# Fitting a minibinder to the Importin N-terminal domain of Exportin-2

A lone tryptophan marks this site on the Importin N-terminal domain of Drosophila melanogaster Exportin-2, near the end of a helix that leads into an aspartate-rich loop.

Target sequence: AEKLLESTELQQNYPILLLNLIDKAQMDMTTRVAGAIAFKNYIKRNWAAHLDSDGPDRIHESDRNTIKTLIVTLMLH

Starting 85-residue minibinder: NRREKRPRIRKETQELKAAIRKAKRAGKRWISAALAAAGGMSGLPPPVLRKVLFWRFLIPVLNDIEDILDEVEDEIDALDAADAQ

Here is the predicted structure of the unmutated complex.
């Protein structure tokens, strides 16, 4: 289970899926809450992973840019 | 290269923190306006109430993310200080 989550978190667009769950007003509250918590944990685990080493960036560059844009628009719905 | 990674992550961290602050300000302003228009929580129509309650949950989560990002900046500062000794 933990290995599956790590593999899923490396896929491009995964954090965008979480933000879209948060942003979907028609989605049930339980799912939106879970998305918000998962997004927080995703940032905690991945944002600065391998900071003091040559390990790979765990977040695709396009996802970093999209995260910044989507967070700004959360309230527009 | 580790040294090139630090400046990039610092910049991206600062940008994400700025985006989070902007979202929080917009959310807080929207909540305040909605409550003022309704005369309090009891005056909110159900779909507006649901949105207010979700944002009241979401703002603390965004605060937690800012704290995580503050810790990242602190770690970068510590690494830079160690290298500059």

All structures and outcomes here were predicted computationally, and none was measured.

In the starting model, two binder helices met at target W47. Helix 1 ran from the acidic loop past target R64 and K68 to the hydrophobic I71, V72 and M75. Helix 2 ran back from target M29 across A36 and K40 to L51. Each variant carried binder mutations made in the parent sequence, meaning the best design up to that point.

## 1. A23Y + R50Q + F54E

Predicted affinity fell sharply with A23Y + R50Q + F54E. Binder F54 had lain against target I22, M29 and R32; glutamate paired with R32 but left I22. Binder Q50 let go of target M29, and the bulky Y23 traded target I71 for L74 and M75. Putting charge on a hydrophobic patch was a plausible cost, though the mutations were not separated.

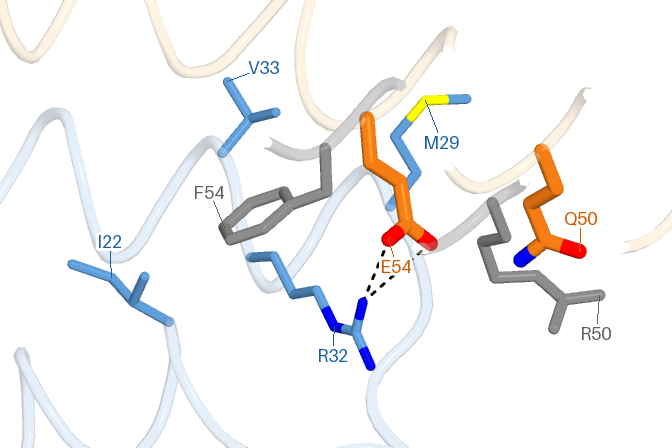
F54E and R50Q, with old side chains in gray, new ones in orange, and target I22, M29, R32 and V33 in blue. Throughout, dashed lines are the polar contacts of just the one model drawn; a bond that most other predictions lack is treated as absent in the text.

## 2. E12D + R50Q + E75Q

E12D + R50Q + E75Q was predicted to be tolerated, and the parent sequence stayed. The shorter binder D12 kept the salt bridge to target R64, added one to K68 and touched W47. Binder Q75 still met target L51, while Q50 only grazed target M29. That made R50Q a less likely cause of the previous fall.

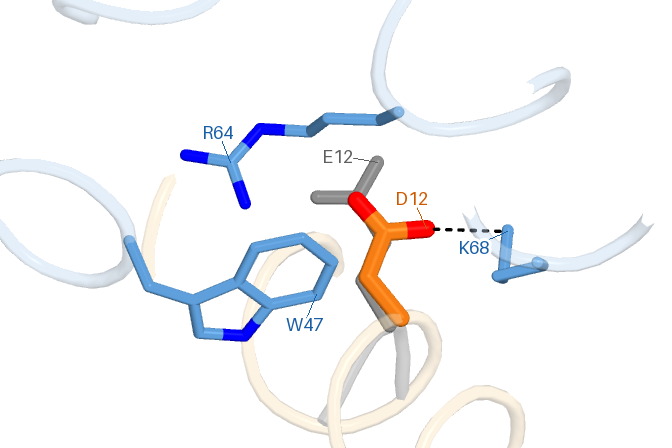
E12D beside target W47, R64 and K68.

## 3. I65W

I65W left predicted affinity essentially unchanged and was not kept. This helix 2 isoleucine had rested on target F39 and K40. Tryptophan also reached target L19, I22, A36, I71 and L74, and hydrogen-bonded to the A36 backbone. Binder F54 and F57 slipped off target I22 and V33, respectively, which may have offset the extra burial.

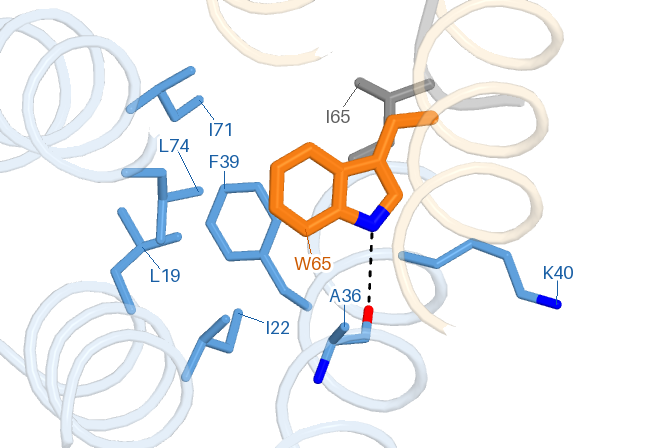
I65W among target L19, I22, A36, F39, K40, I71 and L74.

## 4. A19D + K22L

A19D + K22L was predicted to be damaging. Binder A19 had sat against target I71, and aspartate pressed on K68, I71 and V72 without forming a salt bridge. Binder L22 kept target V72 and added M75, a reasonable hydrophobic match. The likelier liability was the carboxylate, which is costly to shield from water when unpaired.

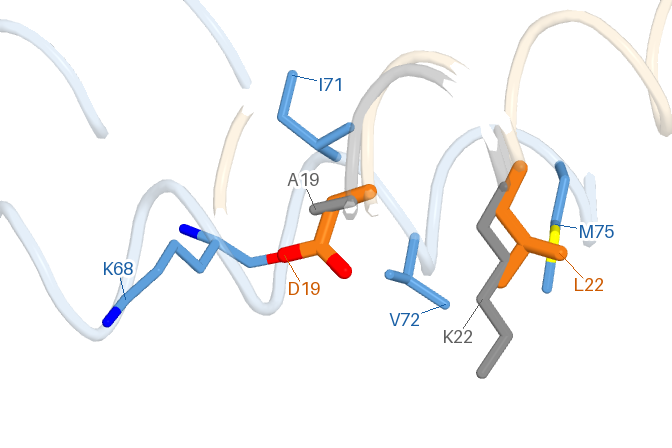
A19D and K22L with target K68, I71, V72 and M75.

## 5. I20L + L69V + L79I

With I20L + L69V + L79I, predicted affinity held level, so the parent sequence stood. Binder L20 firmed up a marginal contact with target I71. On helix 2, V69 stayed against target W47, and I79 against target L51 and D52. These positions apparently accepted aliphatic side chains of differing shape.

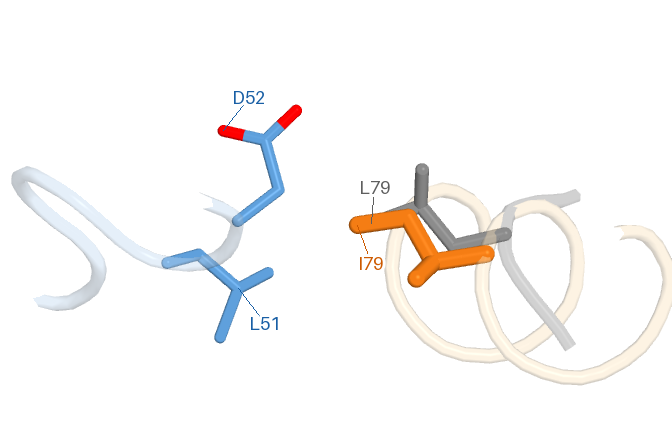
L79I next to target L51 and D52.

## 6. K5R + E12D + K22R

K5R + E12D + K22R was predicted to be neutral and was set aside. Like lysine, binder R5 hydrogen-bonded to the backbone of target H50, S53 and G55, and it added a salt bridge to D57. Binder D12 swapped target R64 for K68 but approached the like-charged E61, while binder R22 barely reached target V72. The gains and losses may have cancelled.

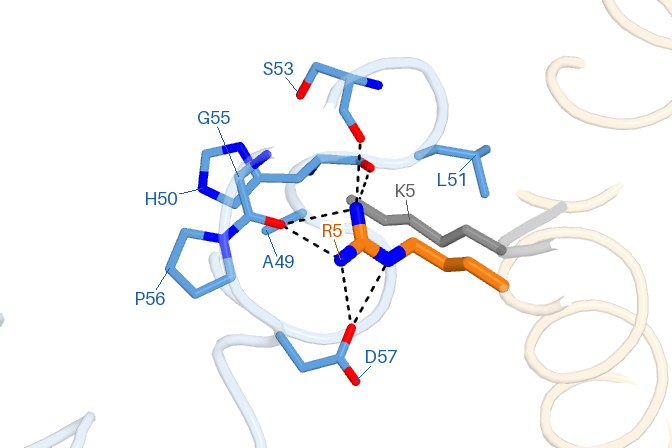
K5R at the target loop, including H50, S53, G55 and D57.

## 7. R2Y + E12Q + W55I

Predicted affinity hardly moved for R2Y + E12Q + W55I, and none was retained. Binder Y2 stayed on target D52 and S53. Binder Q12 replaced the salt bridge with hydrogen bonds to target E61 and R64, suggesting that its charge was dispensable. The smaller binder I55 lost target L74 but held M75, which binder L58 now also touched.

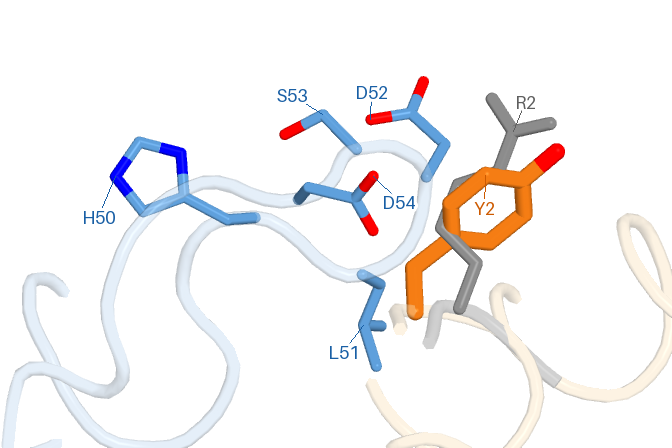
R2Y alongside target D52, S53 and D54.

## 8. K5Q + L16D

K5Q + L16D was predicted to be severely damaging. The binder could no longer be placed reliably, so only the old contacts offered clues. Its K5 had held the target loop backbone, and its L16 had covered target W47 and K68. Aspartate would suit an indole face poorly, but removing the lysine's charge could also have contributed.

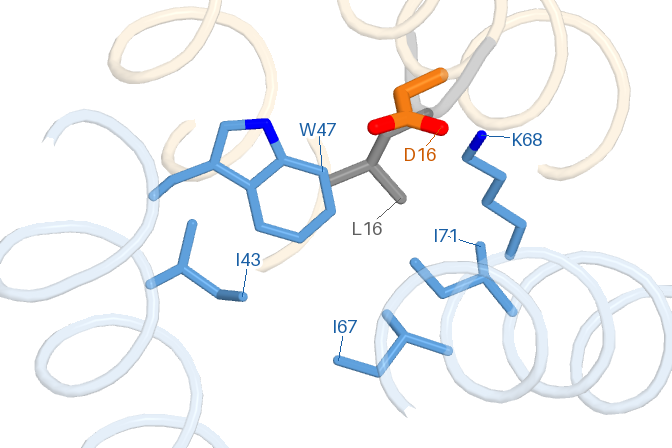
L16D with target I43, W47, I67, K68 and I71.

## 9. T13S + K22E + F54L

T13S + K22E + F54L was predicted to be tolerated, without displacing the parent sequence. Serine preserved the hydrogen bond to target W47, and binder E22 still leaned on target V72 despite its reversed charge. Binder L54 kept target M29 and R32 but lost I22. Losing that contact was therefore unlikely to explain variant 1 by itself.

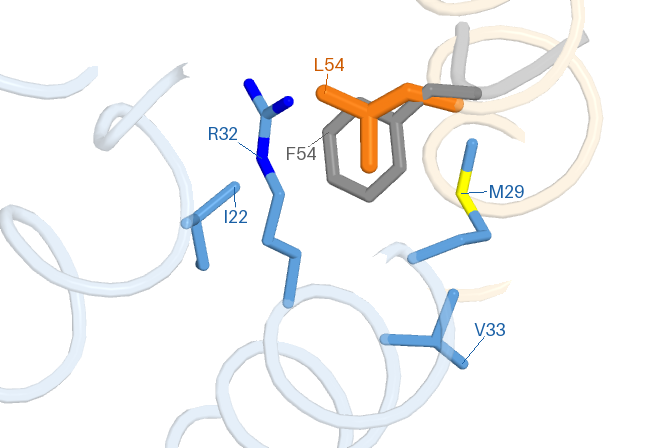
F54L facing target I22, M29, R32 and V33.

## 10. I9M

Predicted affinity rose with I9M, and this variant became the parent sequence. Isoleucine at this helix 1 position had reached only target L51, whereas methionine lay across W47, A48 and L51. Its longer, unbranched side chain probably followed that hydrophobic surface more closely. Nearby, binder E12 switched its salt bridge from target R64 to K68.

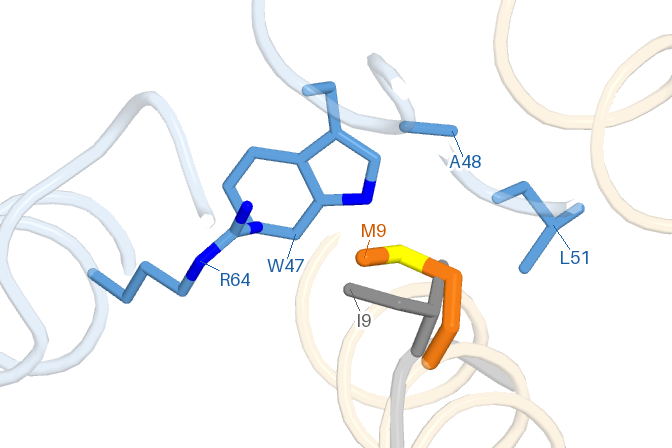
I9M with target W47, A48, L51 and R64.

## 11. M9V + E12F

M9V + E12F made no appreciable difference to predicted affinity, so the binder kept M9. Valine retreated to target L51 alone. Phenylalanine gave up the salt bridge to target K68 and spread over W47, E61 and R64. One reading is that covering the target tryptophan from binder position 12 compensated for uncovering it at position 9.

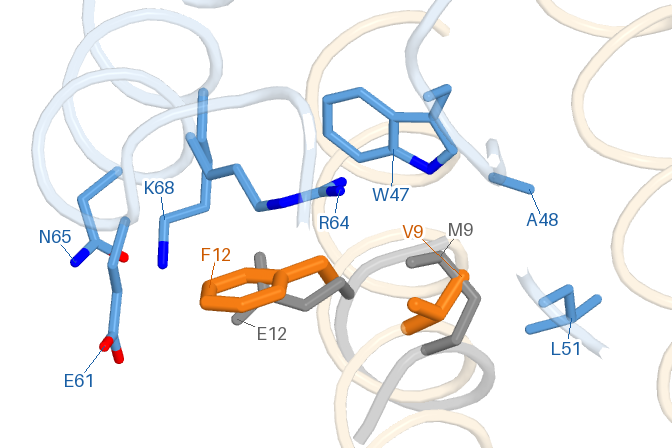
M9V and E12F near target W47, A48, L51, E61, R64 and K68.

## 12. E12N + W55F

E12N + W55F was predicted to be slightly advantageous, and both mutations were carried forward. Binder N12 exchanged the salt bridge to target K68 for hydrogen bonds with E61 and K68. Binder F55 rested on target M75 as tryptophan had, and binder L16 gained target I71. A neutral amide may suit a surface of mixed charge, although neither mutation was tested alone.

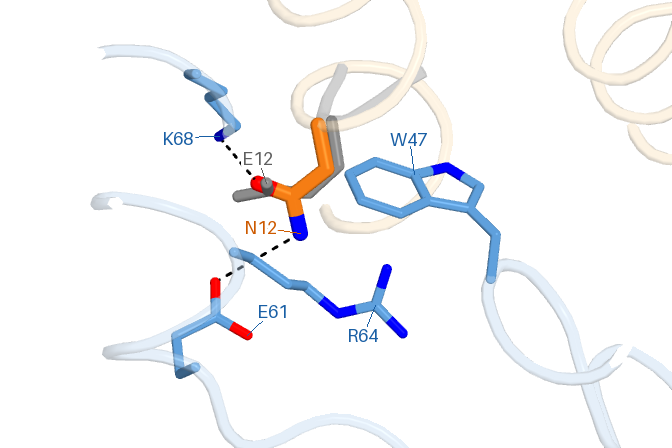
E12N amid target W47, E61, R64 and K68.

## 13. K22R + W30N + A34L

A slight rise in predicted affinity followed K22R + W30N + A34L, giving a new parent sequence. Binder W30 had made no lasting target contact, but asparagine hydrogen-bonded to the backbone of target M75 and L76. A small amide is well suited to backbone left exposed beyond a helix end. Binder R22 also settled against target V72, while binder L34 remained off the interface.

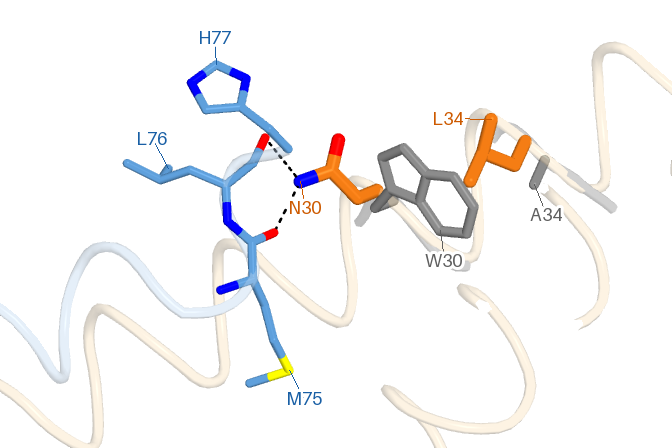
W30N and A34L with target M75, L76 and H77.

## 14. L62W + D64W

L62W + D64W made predicted affinity fall steeply. No dependable model of the complex emerged. Binder L62 had been tucked against target I71, and binder D64 had formed a salt bridge with target K40. Two indoles in the middle of helix 2 may have overfilled the interface, besides removing that charge pair.

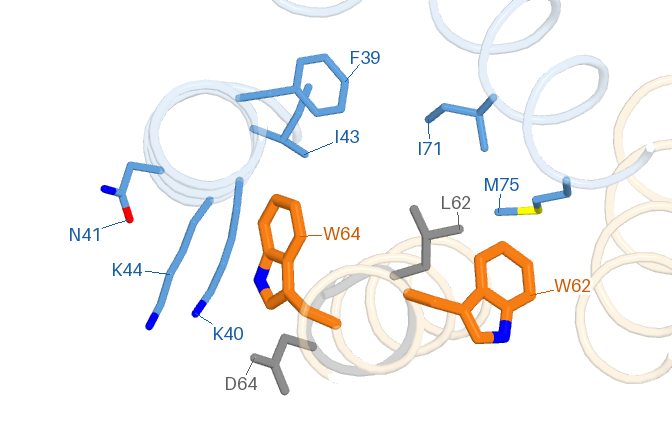
L62W and D64W around target F39, K40, K44, I71 and M75.

## 15. N12D + N30W + F55Y

N12D + N30W + F55Y was predicted to be highly damaging. The binder's placement became uncertain. In the parent sequence, N12 had bonded to target K68, N30 had held the backbone of target M75 and L76, and F55 had touched target M75. Both D12 and W30 had been accommodated in earlier binders, so suspicion fell on the tyrosine hydroxyl or on the combination.

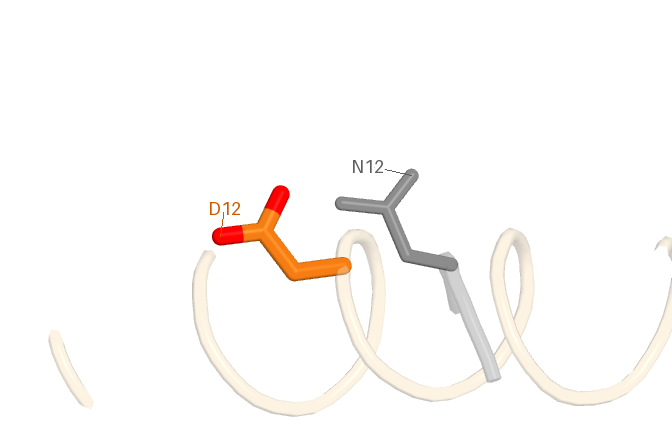
N12D, with the old binder laid onto the new pose and no target residue close enough to draw.

## 16. N12D + N30Y

Predicted affinity fell with N12D + N30Y. Binder D12 replaced a hydrogen bond to target K68 with salt bridges to R64 and K68, which looked favorable. Binder Y30, however, lost the backbone bonds to target M75 and L76, and binder K5 lost those to target S53 and G55. Weaker anchoring at both ends of helix 1 may have outweighed the new charge pairs.

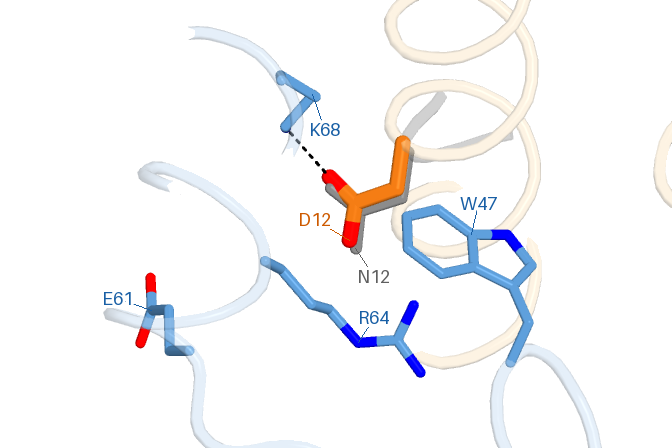
N12D beside target W47, E61, R64 and K68.

## 17. K5R + N12E + F55L

K5R + N12E + F55L was predicted to be tolerated but was not adopted. Binder R5 preserved the backbone bonds to target H50, S53 and G55. Glutamate turned the hydrogen bond with target K68 into a salt bridge, and leucine took over the contact with target M75. Each replacement seemed able to do its predecessor's job.

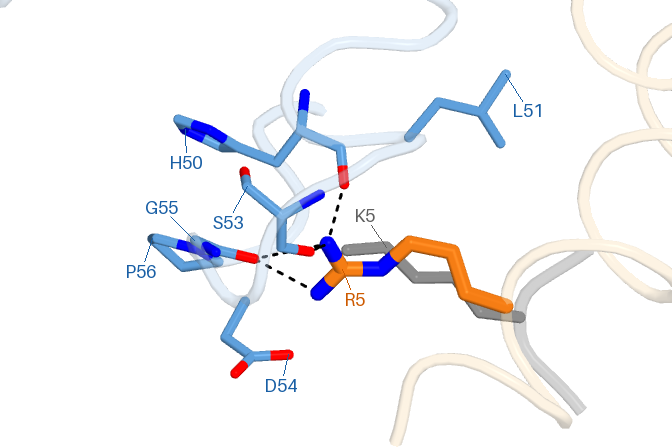
K5R with target H50, L51, S53, D54 and G55.

## 18. N30Y

On its own, N30Y caused a large fall in predicted affinity. Tyrosine merely brushed target M75 and L76, where asparagine had bonded to the backbone, and binder D64 lost its salt bridge to target K40. This supported a real role for the small amide in this parent sequence. The milder fall in variant 16 suggested that N12D had partly compensated there.

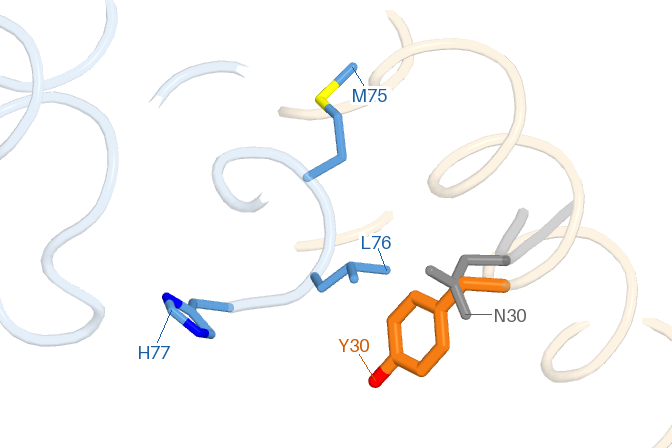
N30Y near target M75, L76 and H77.

## The resulting design

The best design was variant 13, which carried I9M + E12N + K22R + W30N + A34L + W55F. Its modelled interface was confident, and its predicted affinity stood far above that of the start.

Final sequence: NRREKRPRMRKNTQELKAAIRRAKRAGKRNISALLAAAGGMSGLPPPVLRKVLFFRFLIPVLNDIEDILDEVEDEIDALDAADAQ

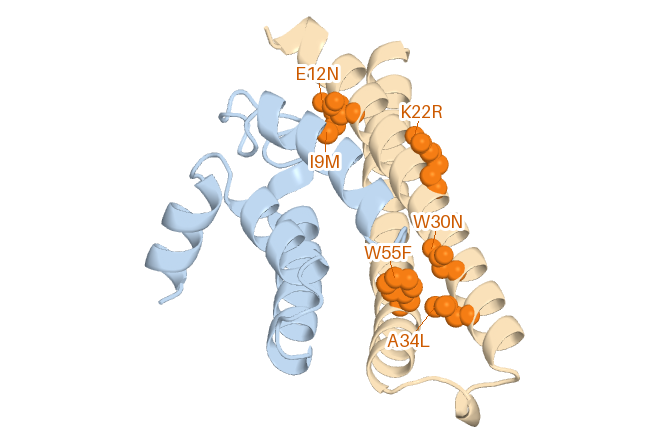
The final complex, with the target in pale blue, the binder in pale orange and the side chains changed from the start as orange spheres.

## What this target wants from a binder

The predictions favored hydrophobic cover around target W47, A48 and L51. Methionine at binder position 9 gave the only gain traced to a single mutation, and binder L16, L69 and a hydroxyl at position 13 completed the surroundings of the tryptophan.

They also favored hydrogen bonds to target backbone at both ends of helix 1: lysine or arginine at binder position 5 for the acidic loop, and asparagine at 30 for target M75 and L76. Binder position 12 was permissive, accepting acids, amides and even phenylalanine in the combinations tried.

On helix 2, the favored designs had phenylalanine or leucine at 54 against target M29 and R32, a nonpolar side chain at 55 against target M75, leucine at 62 on target I71, and aspartate at 64 beside target K40.

The clearest thing to avoid was tyrosine at binder position 30. Acids at 16, 19 or 54, tyrosine at 55 and paired tryptophans at 62 and 64 also accompanied predicted losses, though none was isolated. Extra contact alone did not raise predicted affinity, as tryptophan at binder position 65 showed.